Interviewer: Our target is a DUF6894 domain-containing protein from Alphaproteobacteria, possibly just one domain of it. The binder, an antibody Fv, covers a loop rich in charged residues, the N-terminus, and a hydrophobic patch where a helix meets the strands.

The target sequence is: MPHYHFNVHDGASTLDREGMFLADISAARRQAMLLAGALLEADTDKQRDGRPWLMEVTNQAGEALFRLDFKLTTNAFGPSAL

The starting design is: VH: QVQLTESGPGLVAPSQSLSITCTVSGFRLARYRVHWVRQPPGKGLEWLVVIWAFGVTMYNSALKSRLSISKDNSKSQVFLKMNSLQTDDTAMYYCARSGGDYYWGQGTTLTVSS VL: DIELTQSPATLSVTPGDSVSLSCRASQSVSENLHWYQQKSHESPRLLIKYATELVSGIPSRFSGSGSGTDFTLSINSVETEDFGMYFCQQQYSYPYTFGGGTKLEIK

Backbone model:
Amino acid sequence: MPHYHFNVHDGASTLDREGMFLADISAARRQAMLLAGALLEADTDKQRDGRPWLMEVTNQAGEALFRLDFKLTTNAFGPSAL
Amino acid sequence: QVQLTESGPGLVAPSQSLSITCTVSGFRLARYRVHWVRQPPGKGLEWLVVIWAFGVTMYNSALKSRLSISKDNSKSQVFLKMNSLQTDDTAMYYCARSGGDYYWGQGTTLTVSS
Amino acid sequence: DIELTQSPATLSVTPGDSVSLSCRASQSVSENLHWYQQKSHESPRLLIKYATELVSGIPSRFSGSGSGTDFTLSINSVETEDFGMYFCQQQYSYPYTFGGGTKLEIK
């Protein structure tokens, strides 16, 4: 069963040492989408700053298989602009 | 040596909130996943939540509305909060590290009683 | 949620007997099925990971088999320290779930 690592780069790099054993790359893409969604839902302050982040998914050998790139651009006018 | 130690209030009244701390040593919390699992007296194990090394959290969906997990990597601590406690939340609460070998804390008992 | 059904609920055996414990999943979990031992008043102890992989430090009398929905934990020549509870757990999809357990007790 293939082994996938979900590494995150958002100004700092965090390597996923444990990984997950998943049936195939389609399952790995689905898992990456779930993790990204949960991360973005929980960490709205990073998204408000407009900082880019990415998730790079590798196999056990460290070979990059795919990546998700995400940047949320927010309105520059906050409550104080009113 | 890898160690995990849970600490919590022991006894709590219904409708109150729980806060339990898992203090870890022998590994860096920024590099490993930590899980919470509970076990009611004389019953089986129920997985609650995981926090990943980079901070993403995945919850047991049945409990998600009442659970919150966070961590402080610099203090080597993971925090579990649970709101709206009821008597059936009475259980032993464990934290556990995955990744390679699994390591479990000794657990802390929570009793929810008037 | 993926339900894990363990059988039998209780096994009564004499030291030296060989036994098999069953875990059945409500849908395929591939090989993401793990076995734990829990003795009275202790934390769970991982025995087998990924259905068949013996954890370092666990005696070789323990073995696991199966994939998909049907899994077996086998203990060849039960020793007195083996009595206690045994749980299976799936880590195929969130939420992770445990079986109800099998109690291994002295006859």

How does it sit on that surface?

Designer: I number sequentially along each chain, with HC for heavy and LC for light. HC CDR1 and CDR3 meet the target's loop around Arg17 and Glu18, HC CDR2 covers the hydrophobic patch, and the LC reaches target Met1 and Phe21. Every structure and binding change here is computed by a model, not measured. Each trial is compared with the reference, the best design so far.

Interviewer: Does HC Ser98→Asp cost us anything in binding?

Designer: Yes, predicted binding falls sharply. The serine hydrogen-bonds to target Glu18, and the variant has no reliable pose. Aspartate probably sets one negative charge against another.

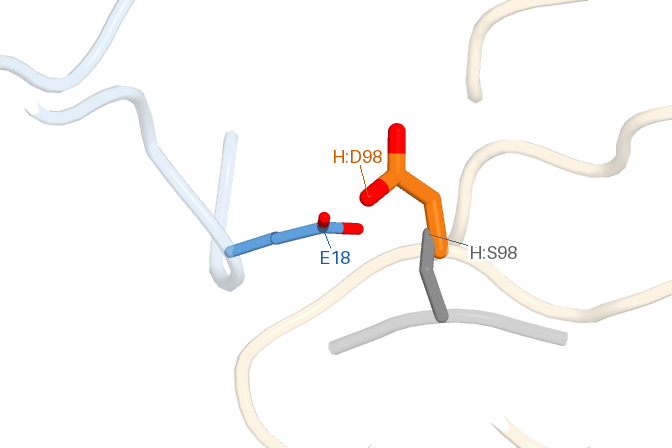
HC Ser98→Asp is overlaid on the reference pose near target Glu18, with the old side chain gray, the new one orange and the target blue. Dashes in these pictures mark polar contacts in a single prediction; the discussion ignores those that don't recur across predictions.

Interviewer: HC Trp52→Tyr: good idea or bad idea?

Designer: Bad idea, with a large predicted drop. The tryptophan rests against target Phe6, Met20 and Leu35. The model cannot place the variant confidently, perhaps because a smaller, more polar ring fills that hydrophobic patch poorly.

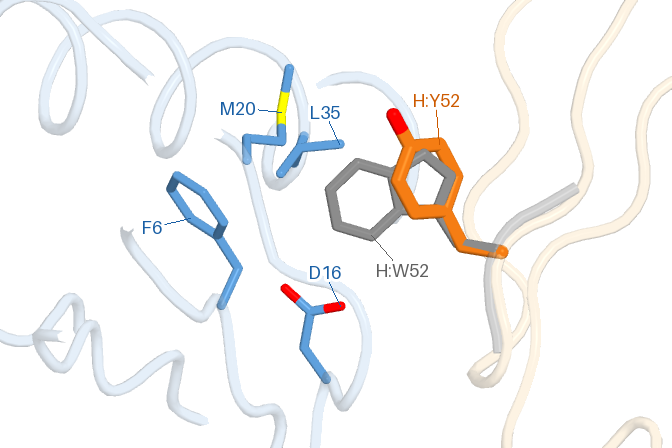
HC Trp52→Tyr is overlaid on the reference pose with target Phe6, Asp16, Met20 and Leu35.

Interviewer: Say whether HC Ser98→Ala hurts or helps.

Designer: Neither, as modelled, so the reference stays. Alanine gives up the hydrogen bond and only grazes target Glu18. HC Arg31 and Tyr32 gain contacts along the same target loop, while LC Asn32 loses its hydrogen bond to target Phe21. The serine's bond looks dispensable, which suggests that aspartate's trouble is its charge or size.

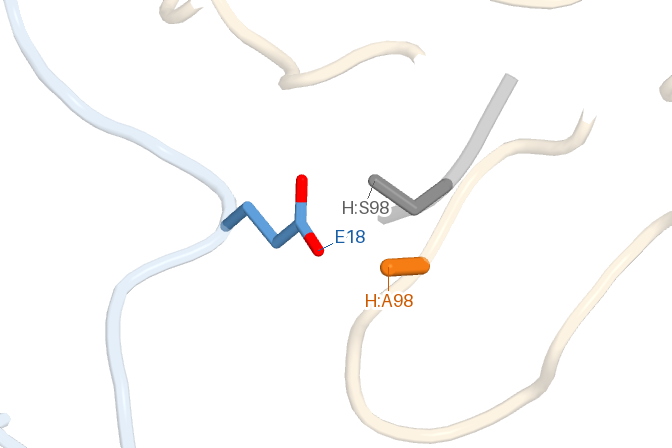
HC Ser98→Ala is shown with target Glu18.

Interviewer: Is binding preserved in the HC Phe54→Leu variant?

Designer: No, it's predicted to be greatly reduced. Phenylalanine lies against target Val8 and Thr14, and with leucine no dependable pose emerges. Hydrophobicity alone seems insufficient, and the broad, flat ring may be what fits.

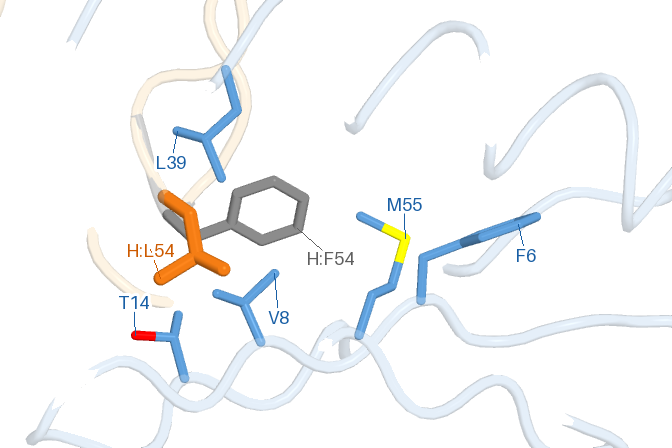
HC Phe54→Leu is overlaid on the reference pose with target Phe6, Val8, Thr14, Leu39 and Met55.

Interviewer: Do we pay anything for HC Val56→Phe?

Designer: Yes, a heavy loss of predicted binding. Valine already sits against Leu35, Ala38 and Leu39 on the target's helix. The variant's placement is uncertain, but I suspect there is no room for a ring.

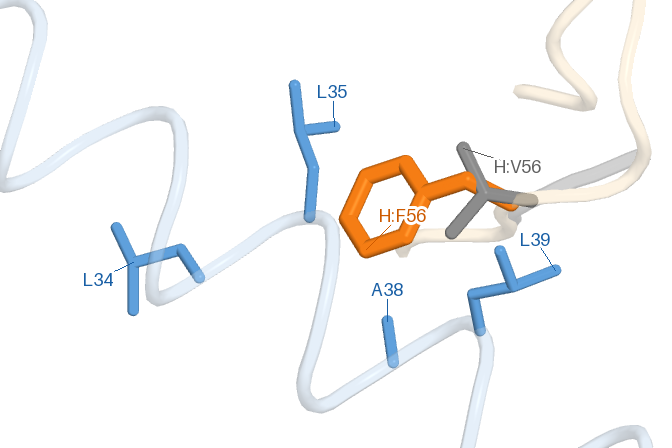
HC Val56→Phe is overlaid on the reference pose with target Leu34, Leu35, Ala38 and Leu39.

Interviewer: Is HC Ala30→Thr a good idea or a bad one?

Designer: Neither, really. Predicted binding holds steady, and we keep alanine. It has no consistent target contact, and threonine merely brushes target Thr14, as fits a position on the rim.

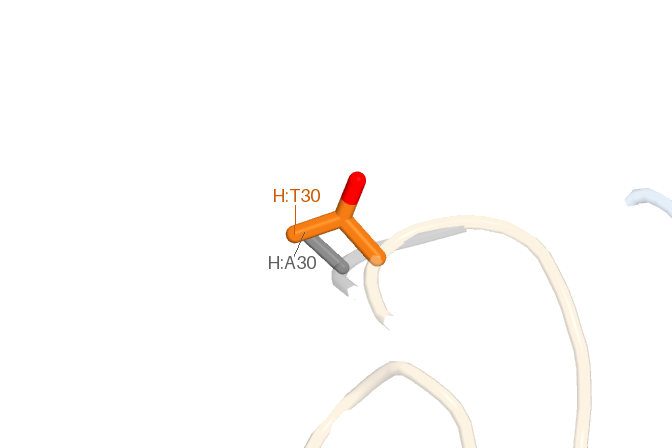
HC Ala30→Thr is shown with no target residue close enough to draw.

Interviewer: Tell me whether LC Tyr94→Ile hurts or helps.

Designer: It hurts badly in the prediction. The tyrosine makes only glancing contact with target Gln31, yet isoleucine leaves the model unsure of the pose. So light a contact doesn't explain the loss.

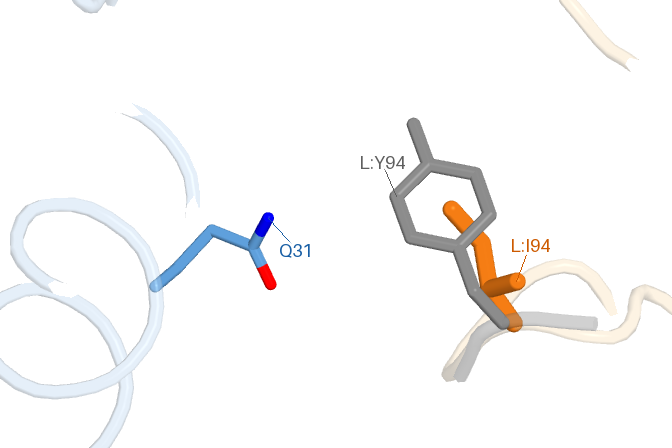
LC Tyr94→Ile is shown with target Gln31.

Interviewer: Is binding preserved with HC Arg31→Asp?

Designer: Preserved and improved, the model predicts, so this becomes the reference. The arginine lies against target Arg17, positive beside positive. Aspartate keeps that contact, forms a salt bridge there, and adds a backbone hydrogen bond with target Glu18. Replacing repulsion with attraction is the likely benefit.

Elsewhere, HC Tyr32 meets target Glu18, HC Phe54 reaches target Leu35, and HC Lys64 pairs with target Glu41, although LC Asn32 loses its hydrogen bond.

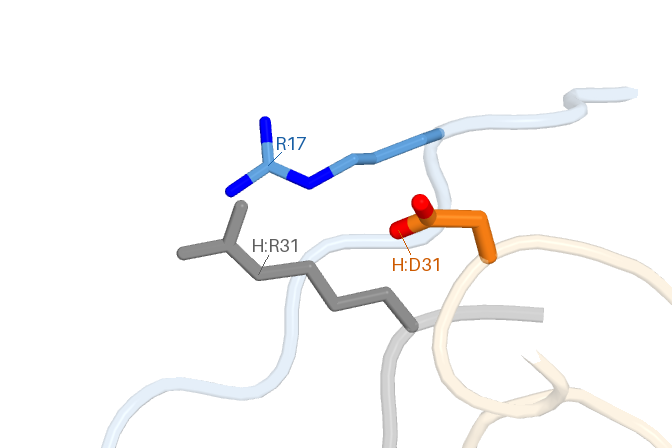
HC Arg31→Asp is shown with target Arg17.

Interviewer: Does HC Arg33→Thr cost us any binding?

Designer: Yes, a great deal by prediction. This arginine forms salt bridges with target Asp16 and Glu18 and hydrogen-bonds to the backbone of target Gly19. Short, neutral threonine presumably cannot replace that network, and the variant has no trustworthy pose.

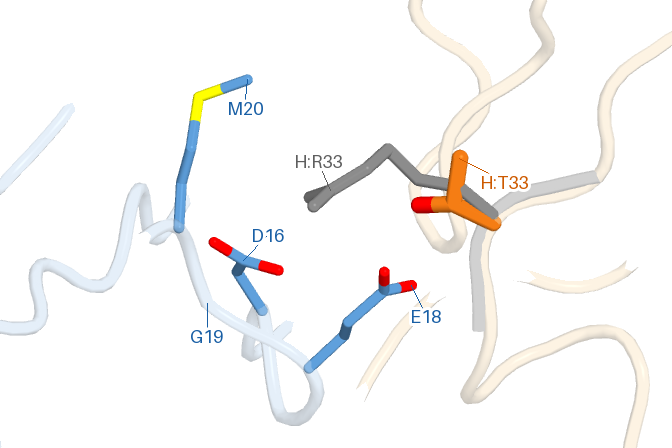
HC Arg33→Thr is overlaid on the reference pose with target Asp16, Glu18, Gly19 and Met20.

Interviewer: And HC Val56→Gly, good idea or bad?

Designer: Good idea. Predicted affinity rises, and the mutation joins HC Asp31 in the reference. Valine contacts target Ala38 and Leu39, whereas glycine just skims target Leu35 and Leu39. But HC Phe54 now reaches target Met55, and LC Ser30 and Tyr92 meet target Met1, while HC residues 31 to 33 give up some contacts with target Glu18.

Taken with the phenylalanine trial, this suggests that less bulk against the helix lets the binder settle better. Glycine's backbone freedom may also help.

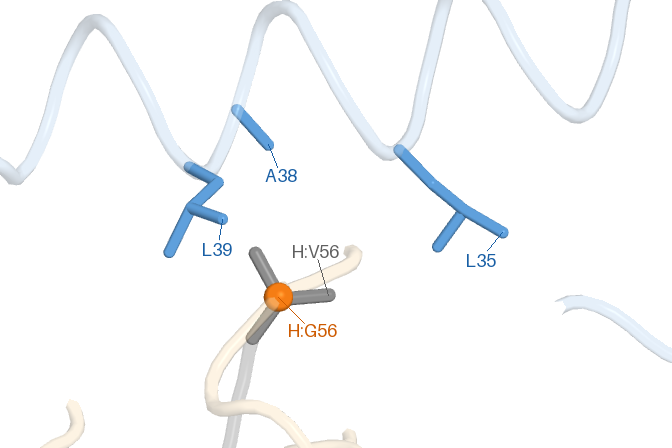
HC Val56→Gly is shown with target Leu35, Ala38 and Leu39.

Interviewer: Say whether HC Asp31→Pro hurts or helps.

Designer: It hurts, with a steep predicted fall. The packing and salt bridge with target Arg17 shrink to a faint touch, though LC Asn32 gains contact with target Met1. Proline lacks the charge and also constrains the backbone, and either could matter.

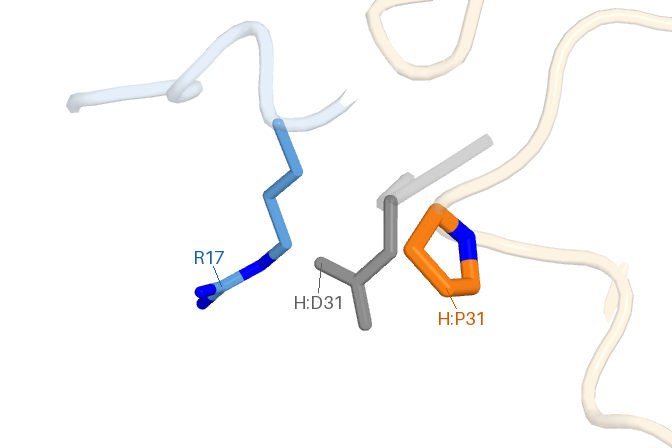
HC Asp31→Pro is shown with target Arg17.

Interviewer: Does binding hold in the HC Ala30→Ser variant?

Designer: Yes, it's essentially preserved in the model, and the reference is unchanged. Alanine and serine both just graze target Thr14. As with threonine, a hydroxyl seems to find nothing useful here.

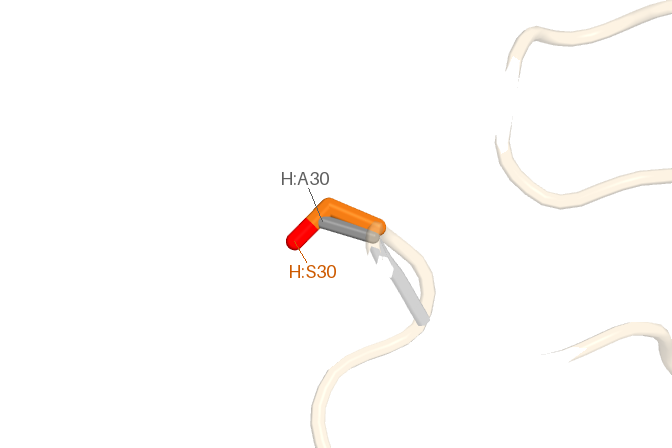
HC Ala30→Ser is shown with no target residue close enough to draw.

Interviewer: Is there a cost to HC Gly99→Asp?

Designer: Yes, much of the predicted binding is lost. The backbone hydrogen bond to target Glu18 survives, but the new carboxylate presses against that same acidic residue. HC Arg33 regains a backbone bond there, while LC Tyr94 loses a contact with target Met20. As at HC position 98, repulsion is the likely problem, perhaps with crowding.

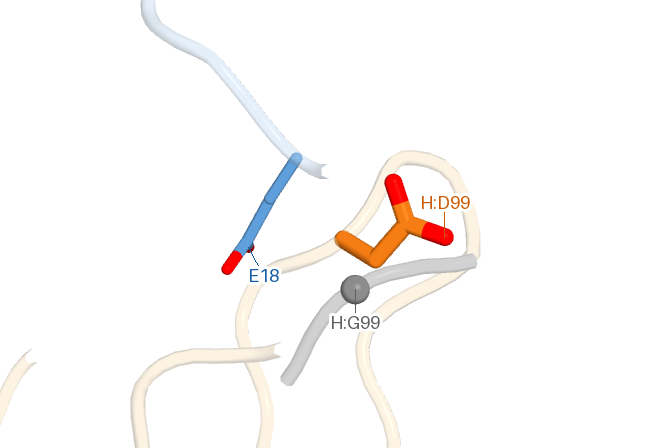
HC Gly99→Asp is shown with target Glu18.

Interviewer: LC Asn32→Leu: good idea or bad idea?

Designer: Good idea; modelled binding improves, and we carry it into the reference. By now the asparagine hardly touches target Phe21, whereas leucine nestles against both target Met1 and Phe21. A nonpolar side chain plausibly suits those two hydrophobic partners better. The gain comes even though HC Asp31 loses its salt bridge to target Arg17.

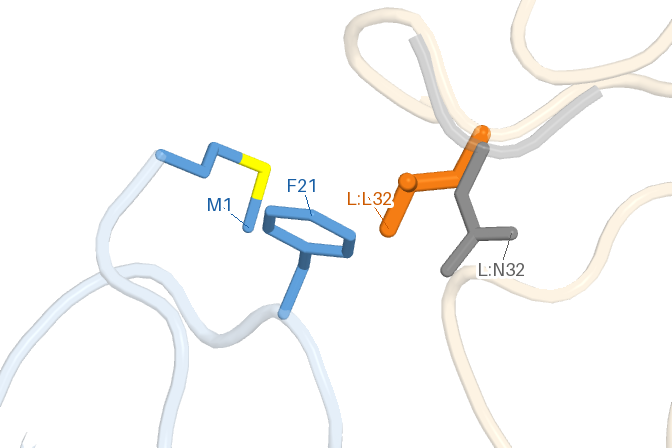
LC Asn32→Leu is shown with target Met1 and Phe21.

Interviewer: Does LC Glu31→Gly hurt or help?

Designer: It hurts, and the predicted loss is large. The glutamate has no steady target contact and glycine only brushes target Met1, so direct contacts don't explain it. A looser loop may shift the fit: LC Tyr92 loses target Met1, LC Tyr94 loses target Met20, and HC Tyr32 loses target Arg17, which now has the like-charged HC Arg28 nearby. The HC Asp31 salt bridge returns and LC Tyr94 hydrogen-bonds to target Gln31, evidently without compensating.

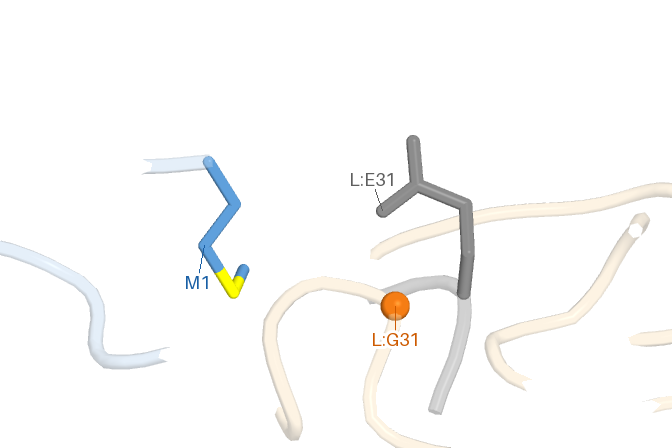
LC Glu31→Gly is shown with target Met1.

Interviewer: Is binding preserved in the HC Tyr32→Arg variant?

Designer: No, it's much reduced in the prediction. The tyrosine lies against target Arg17, while arginine makes only marginal contact with target Arg17 and Glu18. We probably trade a useful aromatic surface for an unwelcome positive charge, even though HC Asp31 recovers its salt bridge.

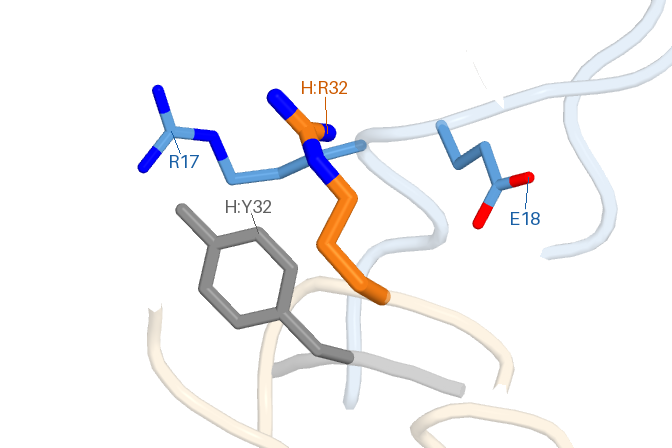
HC Tyr32→Arg is shown with target Arg17 and Glu18.

Interviewer: Does LC Tyr94→Asp cost us anything?

Designer: Yes, predicted binding drops a long way. In this reference the tyrosine sits against target Met20 and Gln31, and aspartate holds neither. HC Met58 also loses target Leu34, and the HC Asp31 salt bridge again returns without rescuing the design. Since isoleucine fares poorly too, I infer that the ring's reach or shape matters.

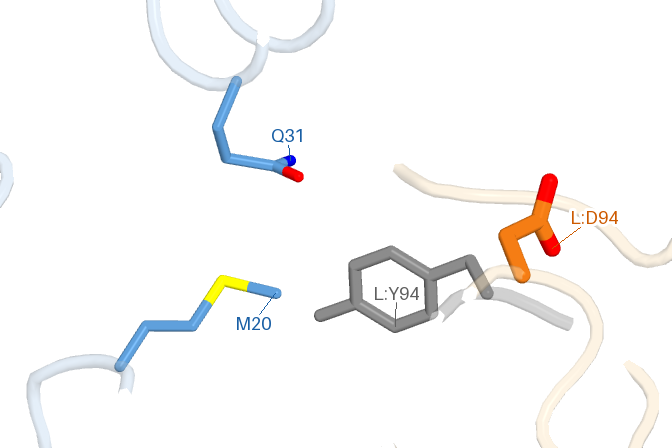
LC Tyr94→Asp is shown with target Met20 and Gln31.

Interviewer: Which design comes out best overall?

Designer: The one with HC Arg31→Asp/Val56→Gly and LC Asn32→Leu. Its predicted binding is far better than the starting design's, and its modelled interface is confident.

Its sequence is: VH: QVQLTESGPGLVAPSQSLSITCTVSGFRLADYRVHWVRQPPGKGLEWLVVIWAFGGTMYNSALKSRLSISKDNSKSQVFLKMNSLQTDDTAMYYCARSGGDYYWGQGTTLTVSS VL: DIELTQSPATLSVTPGDSVSLSCRASQSVSELLHWYQQKSHESPRLLIKYATELVSGIPSRFSGSGSGTDFTLSINSVETEDFGMYFCQQQYSYPYTFGGGTKLEIK

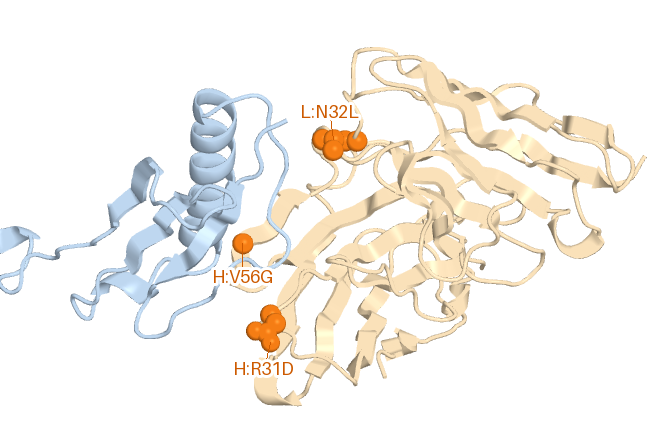
The whole final complex is shown with the target pale blue, the binder pale orange and the side chains that differ from the start as orange spheres.

Interviewer: So what does this target want from a binder?

Designer: The predictions favor large aromatics on the hydrophobic patch: HC Trp52 over target Phe6, Met20 and Leu35, HC Phe54 over target Val8, Leu39 and Met55, and LC Tyr94 by target Met20 and Gln31. Beside the helix, HC position 56 does best with glycine. Target Met1 and Phe21 suit a nonpolar partner, LC Leu32, with LC Tyr50 and Tyr92 alongside.

On the charged loop, they favor HC Arg33 facing target Asp16 and Glu18, and small, neutral residues at HC positions 98 and 99. Target Arg17 is best met by HC Tyr32 and Asp31, although that salt bridge comes and goes and is absent from the final model. HC position 30 tolerates the small residues tried.

They argue against acids beside target Glu18, arginines beside target Arg17, smaller replacements for the key rings, and bulk at HC position 56. They also disfavor proline at HC position 31 and glycine at LC position 31, where a loop's shape may count for as much as its contacts.